# Shaping a nanobody against a NifU-type domain

The target is a NifU N-terminal domain-containing protein from an Opitutae bacterium, of a family associated with iron-sulfur cluster assembly. The site is one face of a helix, with neighboring strands and loops. The binder is a 113-residue nanobody.

Target sequence: MAFNALEDPIHREILEEHARSPRCQKFLDSFTHSANWISEKTGNRCEVTANINNQIVRDIYFKSQGSALSIACGSIMCCEVKGMATREVKNLCFSLSEYVLKGTEFSLFGDLEVYRTIIRFSERHDCSLLCWRALEKSLNH

Starting nanobody: DVQLQASGGGSVQAGGSLRLSCVASQNLSSLISIGWYRQVPGSQRERVALIVDDIIDYAGSVEGRFTISRDNAKNSIYLQMNNLKPEDSAVYYCRAMLNGQYWGQGTQVTVSS

Here is the predicted structure of the unmutated complex.
């Protein structure tokens, strides 16, 4: 199991399920927004494509060339942000990064609750945020 | 933290109307978004109506029948629900986003045929 070191069995199962059967992992043929992010530390890459209409994320997809954790986190990301307004998504990208990297208070929700465990493993922070950085970049033209 | 208190649910025959209210604990302008969701037992909560700045978005299933509005002086939003159908029966929740998501208590809407 790719996540055996994680102490919370519920969070581990969420991450394992998303890694095994990731939602929204593909490229869109037609999209309004796209970006990629390449980690300077690892060279791992996540690409995000999205259709945004009236400032609402109507569809979103990702493709990660990285760890099982980055795939799981990209899957969770797409599930949580679909249907959100772009202003909500920009705030979420920033707040989650601040929570993970600096411990800044953030009210986790849904499958993002797994970040309560991830924050304790500094070596996993980069890959857990990989797709979020691509998403944020895609919204900042 | 944002506290939200929803009210106005009830029972009504198909074709009728109800008006939901939600009072927030702080100025609406301080929130990133505020709106209405609904949930039928055994299903995920679905978005019904959302206000983000000057943008209003409705779920397709309610567009033309439901109207969200706000009163900034009262820190309140409303959902006017017209031409109600049995499939609109659900628990309705007020939701706000700030530094996370905040949910009010649900209010039951029941539409009988």
């Amino acid at each position: 199991m790719a996540f055996n070191a994680l102490e919370d069995p519920i969070h581990r199962e969420i991450l394992e399920e998303h890694a095994r059967s990731p939602r929204c992992q593909k490229f869109l043929d037609s999209f309004t927004h796209s970006a990629n992010w390449i980690s300077e530390k690892t060279g791992n890459r996540c690409e995000v494509t999205a259709n945004i209409n009236n400032q609402i994320v109507r569809d979103i997809y990702f493709k990660s060339q990285g760890s099982a954790l980055s795939i799981a986190c990209g899957s969770i990301m797409c599930c949580e942000v679909k249907g959100m307004a772009t202003r909500e998504v920009k705030n979420l990208c920033f707040s989650l990064s601040e929570y993970v990297l600096k411990g800044t208070e953030f009210s986790l929700f849904g499958d993002l609750e797994v970040y309560r465990t991830i924050i304790r493993f500094s070596e996993r922070h980069d890959c857990s945020l990989l797709c979020w950085r691509a998403l944020e970049k895609s919204l900042n033209h | 933290d944002v506290q939200l208190q929803a009210s106005g649910g009830g029972s009504v025959q198909a074709g009728g109307s109800l008006r939901l209210s939600c009072v927030a604990s702080q100025n609406l302008s301080s929130l990133i978004s505020i709106g209405w969701y609904r949930q039928v037992p055994g299903s995920q909560r679905e978005r019904v109506a959302l206000i983000v700045d000057d943008i209003i978005d409705y779920a397709g299933s309610v567009e033309g029948r439901f109207t969200i509005s706000r009163d900034n002086a009262k820190n309140s939003i409303y959902l006017q629900m017209n031409n109600l159908k049995p499939e609109d029966s659900a628990v309705y929740y007020c939701r706000a986003m700030l530094n996370g998501q905040y949910w009010g208590q649900g209010t039951q809407v029941t539409v009988s045929s």

Numbering is sequential along each chain and follows no antibody scheme. All structures and effects come from comparing computed models, with nothing measured. Each step substitutes binder residues in the working design, the best so far.

At the start, the binder's S33 and R95 make polar contacts with the target's helical E88. The binder's CDR2 lies near target A85 and R87, while CDR3 reaches target S107 and F109.

## CDR3 at the target's F109

The first step is Q101M, and the variant is predicted to bind tighter than the starting design. Both side chains pack against target F109, so the partner is unchanged. Methionine's nonpolar thioether probably suits an aromatic ring better than glutamine's amide does. Q101M enters the working design.

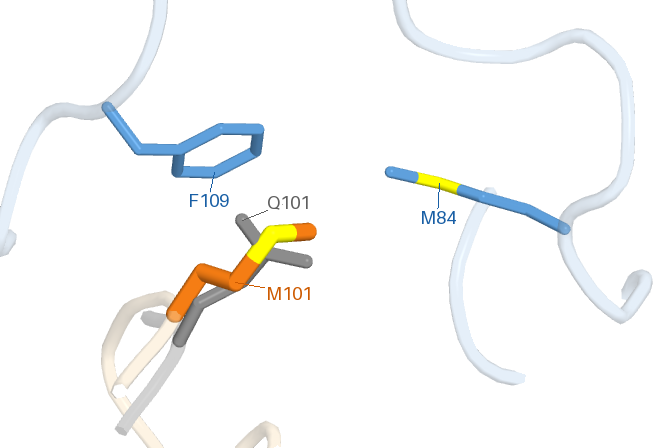
Q101M beside target M84 and F109, with the old side chain gray, the new one orange and target residues blue. Here and below, any dashes link polar atoms that lie close in one sampled model; the description keeps to bonds found in a majority of the models.

## Across the binding loops

With I32A+I55R+N99D+Y102N, predicted affinity trails the working design's by a wide margin. No reliable complex emerges, so new contacts cannot be read. Binder I32 normally lies against target R87, E88 and N91, a span too wide for alanine. The set also alters binder residues touching target Q55 and S107, so the cause is unresolved. It is dropped.

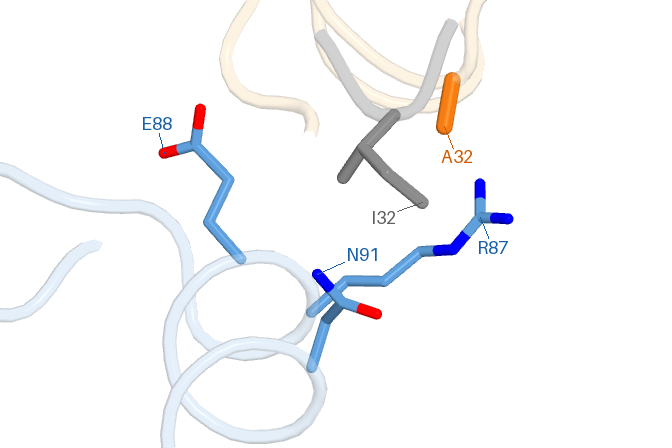
I32A overlaid on the earlier pose, with target R87, E88 and N91.

The consequence of D57T+N99V+G100R+Y102F is a large predicted loss, again without a dependable pose. Binder D57 rests on target I56 and forms a salt bridge with target R58, which neutral threonine cannot reproduce. That may matter, but the accompanying CDR3 substitutions could also be responsible. None is kept.

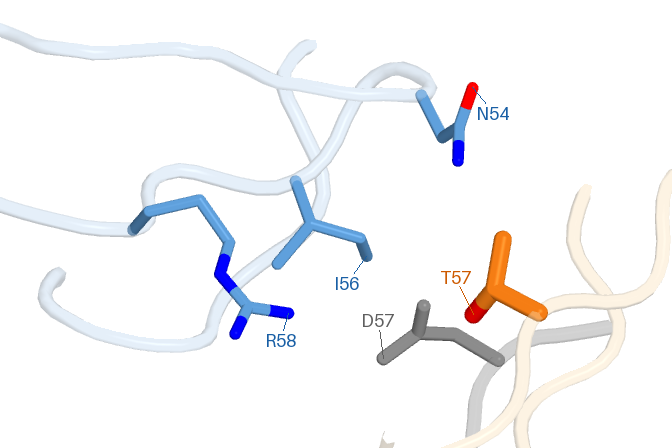
D57T with target N54, I56 and R58.

Comparing D53N+R95K+N99D+G100K with the working design gives the working design a large predicted advantage. The variant's placement is uncertain. D53N removes the charge paired with target R87, while R95K shortens the side chain paired with target E88. Disturbed salt bridges are a plausible but unisolated cause, and the set is discarded.

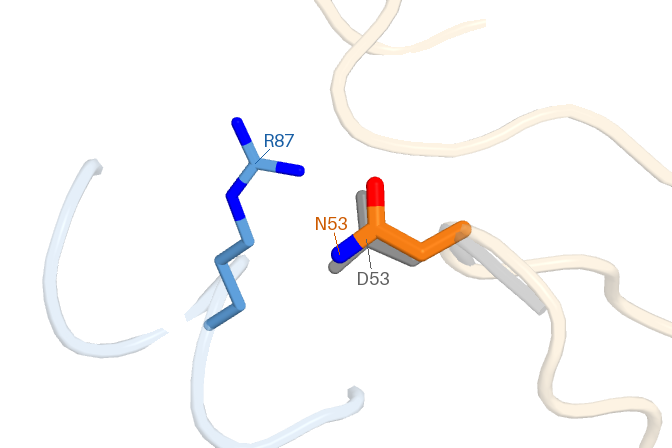
D53N overlaid on the earlier pose, with target R87.

## Around the target's helix

V52L, in CDR2, is predicted to be strongly unfavorable for binding. Valine sits against target A85 and R87, whereas leucine yields no trustworthy pose. Both are hydrophobic, so shape is the likely issue: leucine branches farther out and may not fit. Valine stays.

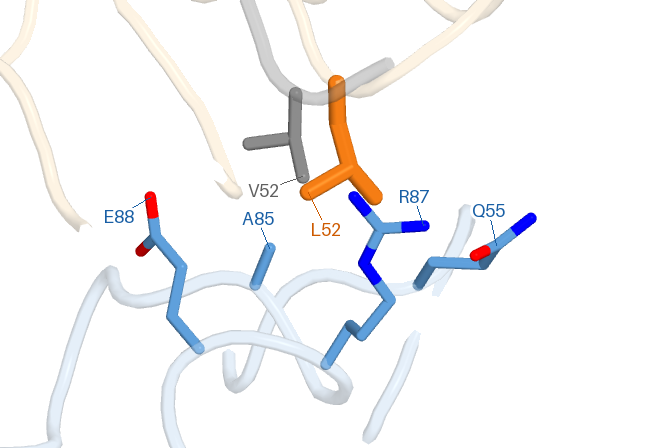
V52L with target Q55, A85, R87 and E88.

Next comes M97F, in CDR3, and this variant is predicted to bind tighter than the working design. Methionine packs on target E88, while phenylalanine also reaches target M84 and N91. Binder M101 now meets target M84 as well. A broad, rigid ring seems to cover this surface better than a flexible chain. M97F is carried forward.

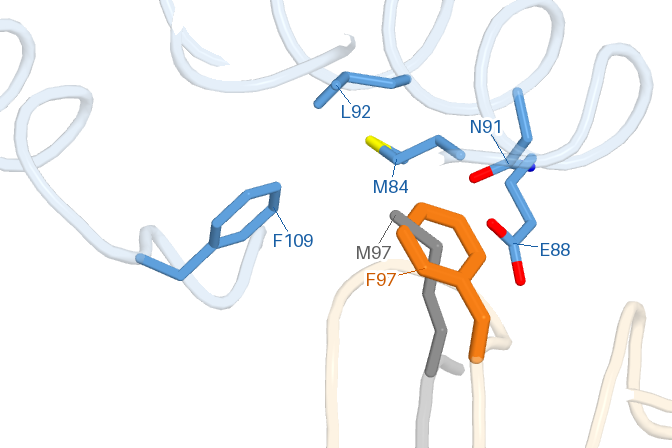
M97F with target M84, E88, N91, L92 and F109.

The predicted affinity conferred by I34V+V52T+I55V+N99K exceeds that of the working design. Binder N99 by now only grazes the target. K99 packs against target S95 and makes backbone hydrogen bonds with target N91 and S107, so its length may matter more than its charge. Binder T52 and V55 touch more lightly than their predecessors, and position 34 has no steady contact either way.

Elsewhere, binder L50 settles against target E88, binder D54 pairs with target R87, and binder M101 gains a backbone hydrogen bond to target S107. M101 leaves target M84, and binder D57 loses a hydrogen bond to target N54. No single substitution can take the credit, and all four join the working design.

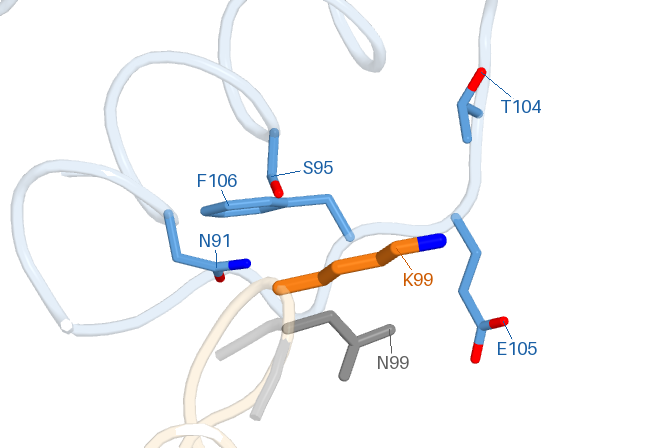
N99K with target N91, S95, T104, E105 and F106.

For I32A+L50M+T52I+V55N, the predicted result is a large loss. Binder A32 only brushes target R87, M50 loosens the contact with target E88, and N55 scarcely reaches target Q55. Binder I52 does pack on target I56 and A85, but the D54 salt bridge disappears. So do binder R47's hydrogen bond to the target G83 backbone and binder F97's contact with target F109. One new patch apparently cannot offset this wider loosening, and the set is dropped.

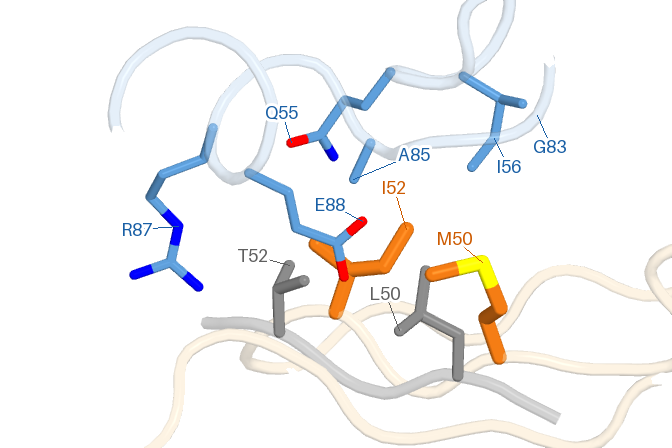
L50M and T52I with target Q55, I56, G83, A85, R87 and E88.

## CDR3 and CDR1 along the strand and helix

Between M101E and the working design, the predicted advantage goes to the working design. Glutamate retains the backbone hydrogen bond to target S107 and the packing on target F109, although binder L50 slips off target E88. A carboxylate is probably costly to shield from water beside an aromatic ring. This fits methionine's earlier advantage over glutamine, and M101 remains.

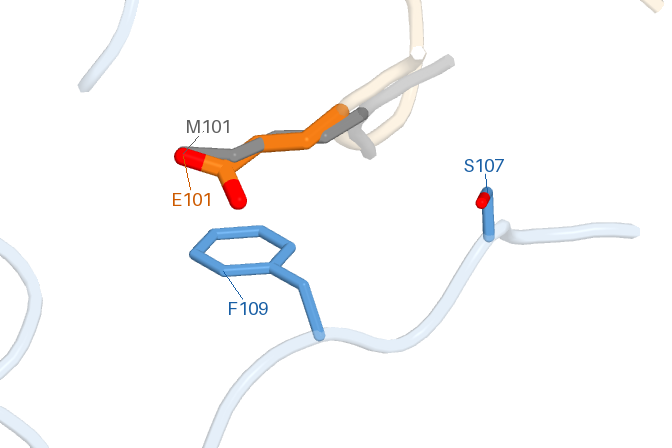
M101E with target S107 and F109.

L28I+S29L+I32V+K99N is predicted to be unfavorable for binding. Binder positions 28 and 29 have no lasting target contact before or after, and V32 keeps isoleucine's partners. N99 preserves the backbone pairing with target S107 but gives up target N91 and S95, while binder D54 loses target R87. These losses suggest a role for lysine without isolating it. The working design stands.

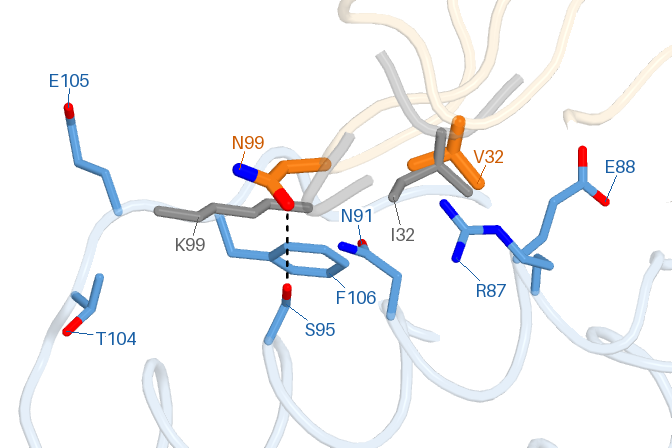
K99N and I32V with target R87, E88, N91, S95, T104, E105 and F106.

## CDR2 and CDR3 on either side of the helix

The L50R variant is predicted to bind far more weakly than the working design. Leucine packs against target E88, so arginine might seem to offer a salt bridge. Instead, it hydrogen-bonds to the target K82 backbone, and the nanobody adopts a different pose. The long, charged side chain apparently does not fit the original arrangement. Leucine is retained.

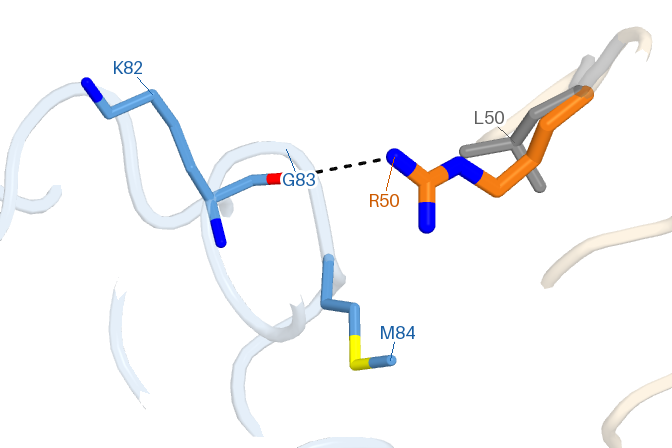
L50R with target K82, G83 and M84, the old binder overlaid on the new pose.

Predicted affinity with F97P falls far below the working design's. Binder F97 now covers target M84, E88, N91, L92 and F109, whereas the proline variant cannot be placed reliably. Proline removes the aromatic surface and constrains the backbone, and either could disrupt CDR3. F97 stays.

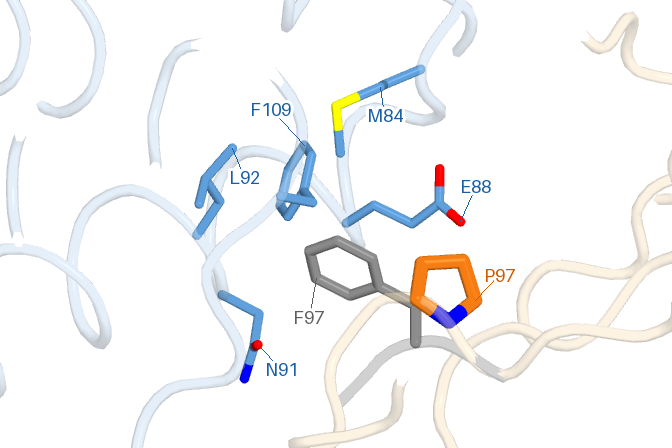
F97P overlaid on the earlier pose, with target M84, E88, N91, L92 and F109.

D54E+V55L+K99R+Y102E brings a large predicted loss. Several contacts look attractive: binder R99 forms a salt bridge with target E105, E102 hydrogen-bonds to target S107 where tyrosine packed, and L55 packs on target Q55. However, binder E54 lacks the bridge to target R87, and R99 abandons target N91 and S95. Binder M101 regains target M84 but loses its hydrogen bond to target S107. Conserving a charge need not conserve its partner. The set is not kept.

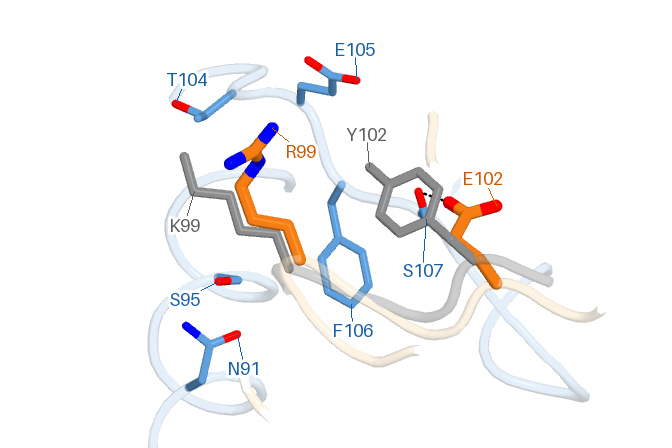
K99R and Y102E with target N91, S95, T104, E105, F106 and S107.

Set against I32V+V55I+I56K+K99N, the working design has a large predicted advantage. Binder V32 and N99 both lose target N91, and N99 also leaves target S95. In CDR2, I55 packs on target Q55, T52 on target A85, and K56 and D57 hydrogen-bond to target N54. Meanwhile, the binder's L50 packing, D54 salt bridge and M101 hydrogen bond vanish. Contacts gained on the target's loops seem a poor trade for those lost at its helix, and the set is discarded.

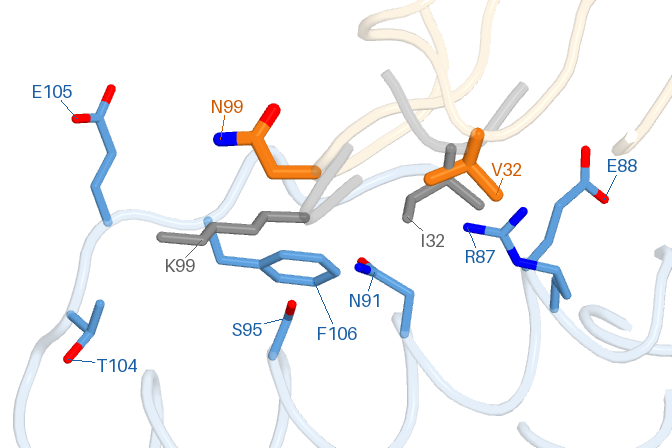
K99N and I32V beside target R87, E88, N91, S95, T104, E105 and F106.

L50V is predicted to be strongly unfavorable for binding. The shorter valine makes no steady target contact, and the effects spread. Binder T52, D53 and D57 gain contacts with target A85, R87 and N54, respectively, but the D54 salt bridge, K99's packing on target S95 and the M101 hydrogen bond are lost. Leucine's particular shape may help seat the whole interface, so it stays.

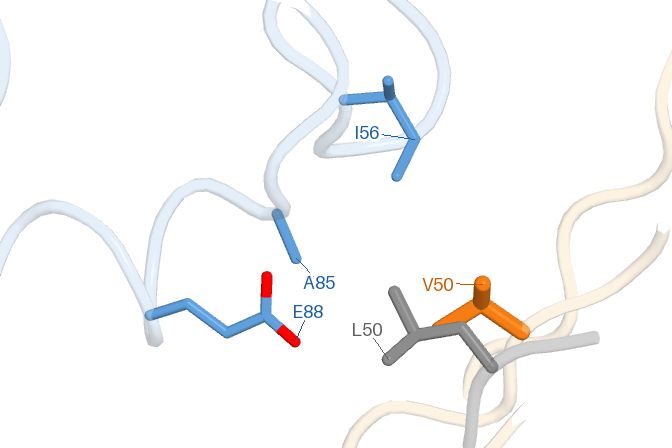
L50V with target I56, A85 and E88.

## What the target wants from a binder

The best design carries I34V+V52T+I55V+M97F+N99K+Q101M. Its modelled interface is confident, and it is predicted to bind far better than the start.

Final nanobody: DVQLQASGGGSVQAGGSLRLSCVASQNLSSLISVGWYRQVPGSQRERVALITDDVIDYAGSVEGRFTISRDNAKNSIYLQMNNLKPEDSAVYYCRAFLKGMYWGQGTQVTVSS

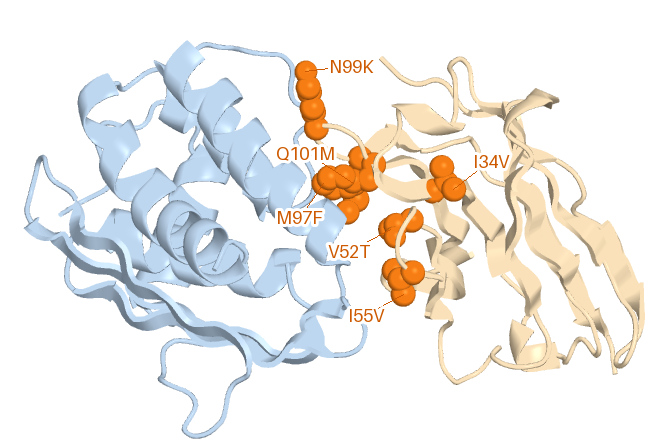
The final complex, with the target pale blue, the binder pale orange and side chains that differ from the start as orange spheres.

The predictions favor close nonpolar packing around the target's helix and F109. Single substitutions give the clearest evidence: aromatic phenylalanine at binder position 97, nonpolar methionine at 101 and leucine at 50. Position 52 appears to suit compact valine or threonine. Evidence from combined substitutions is less certain, but supports isoleucine at 32 and lysine at 99, both reaching target N91.

The favored model also keeps binder S33 and R95 on target E88, aspartates at binder positions 54 and 57 opposite target R87 and R58, and CDR3 backbone hydrogen bonds to target S107.

The predictions disfavor leucine at binder position 52, arginine or valine at 50, proline at 97 and glutamate at 101. They also argue against gaining peripheral contacts at the expense of the hold on the helix.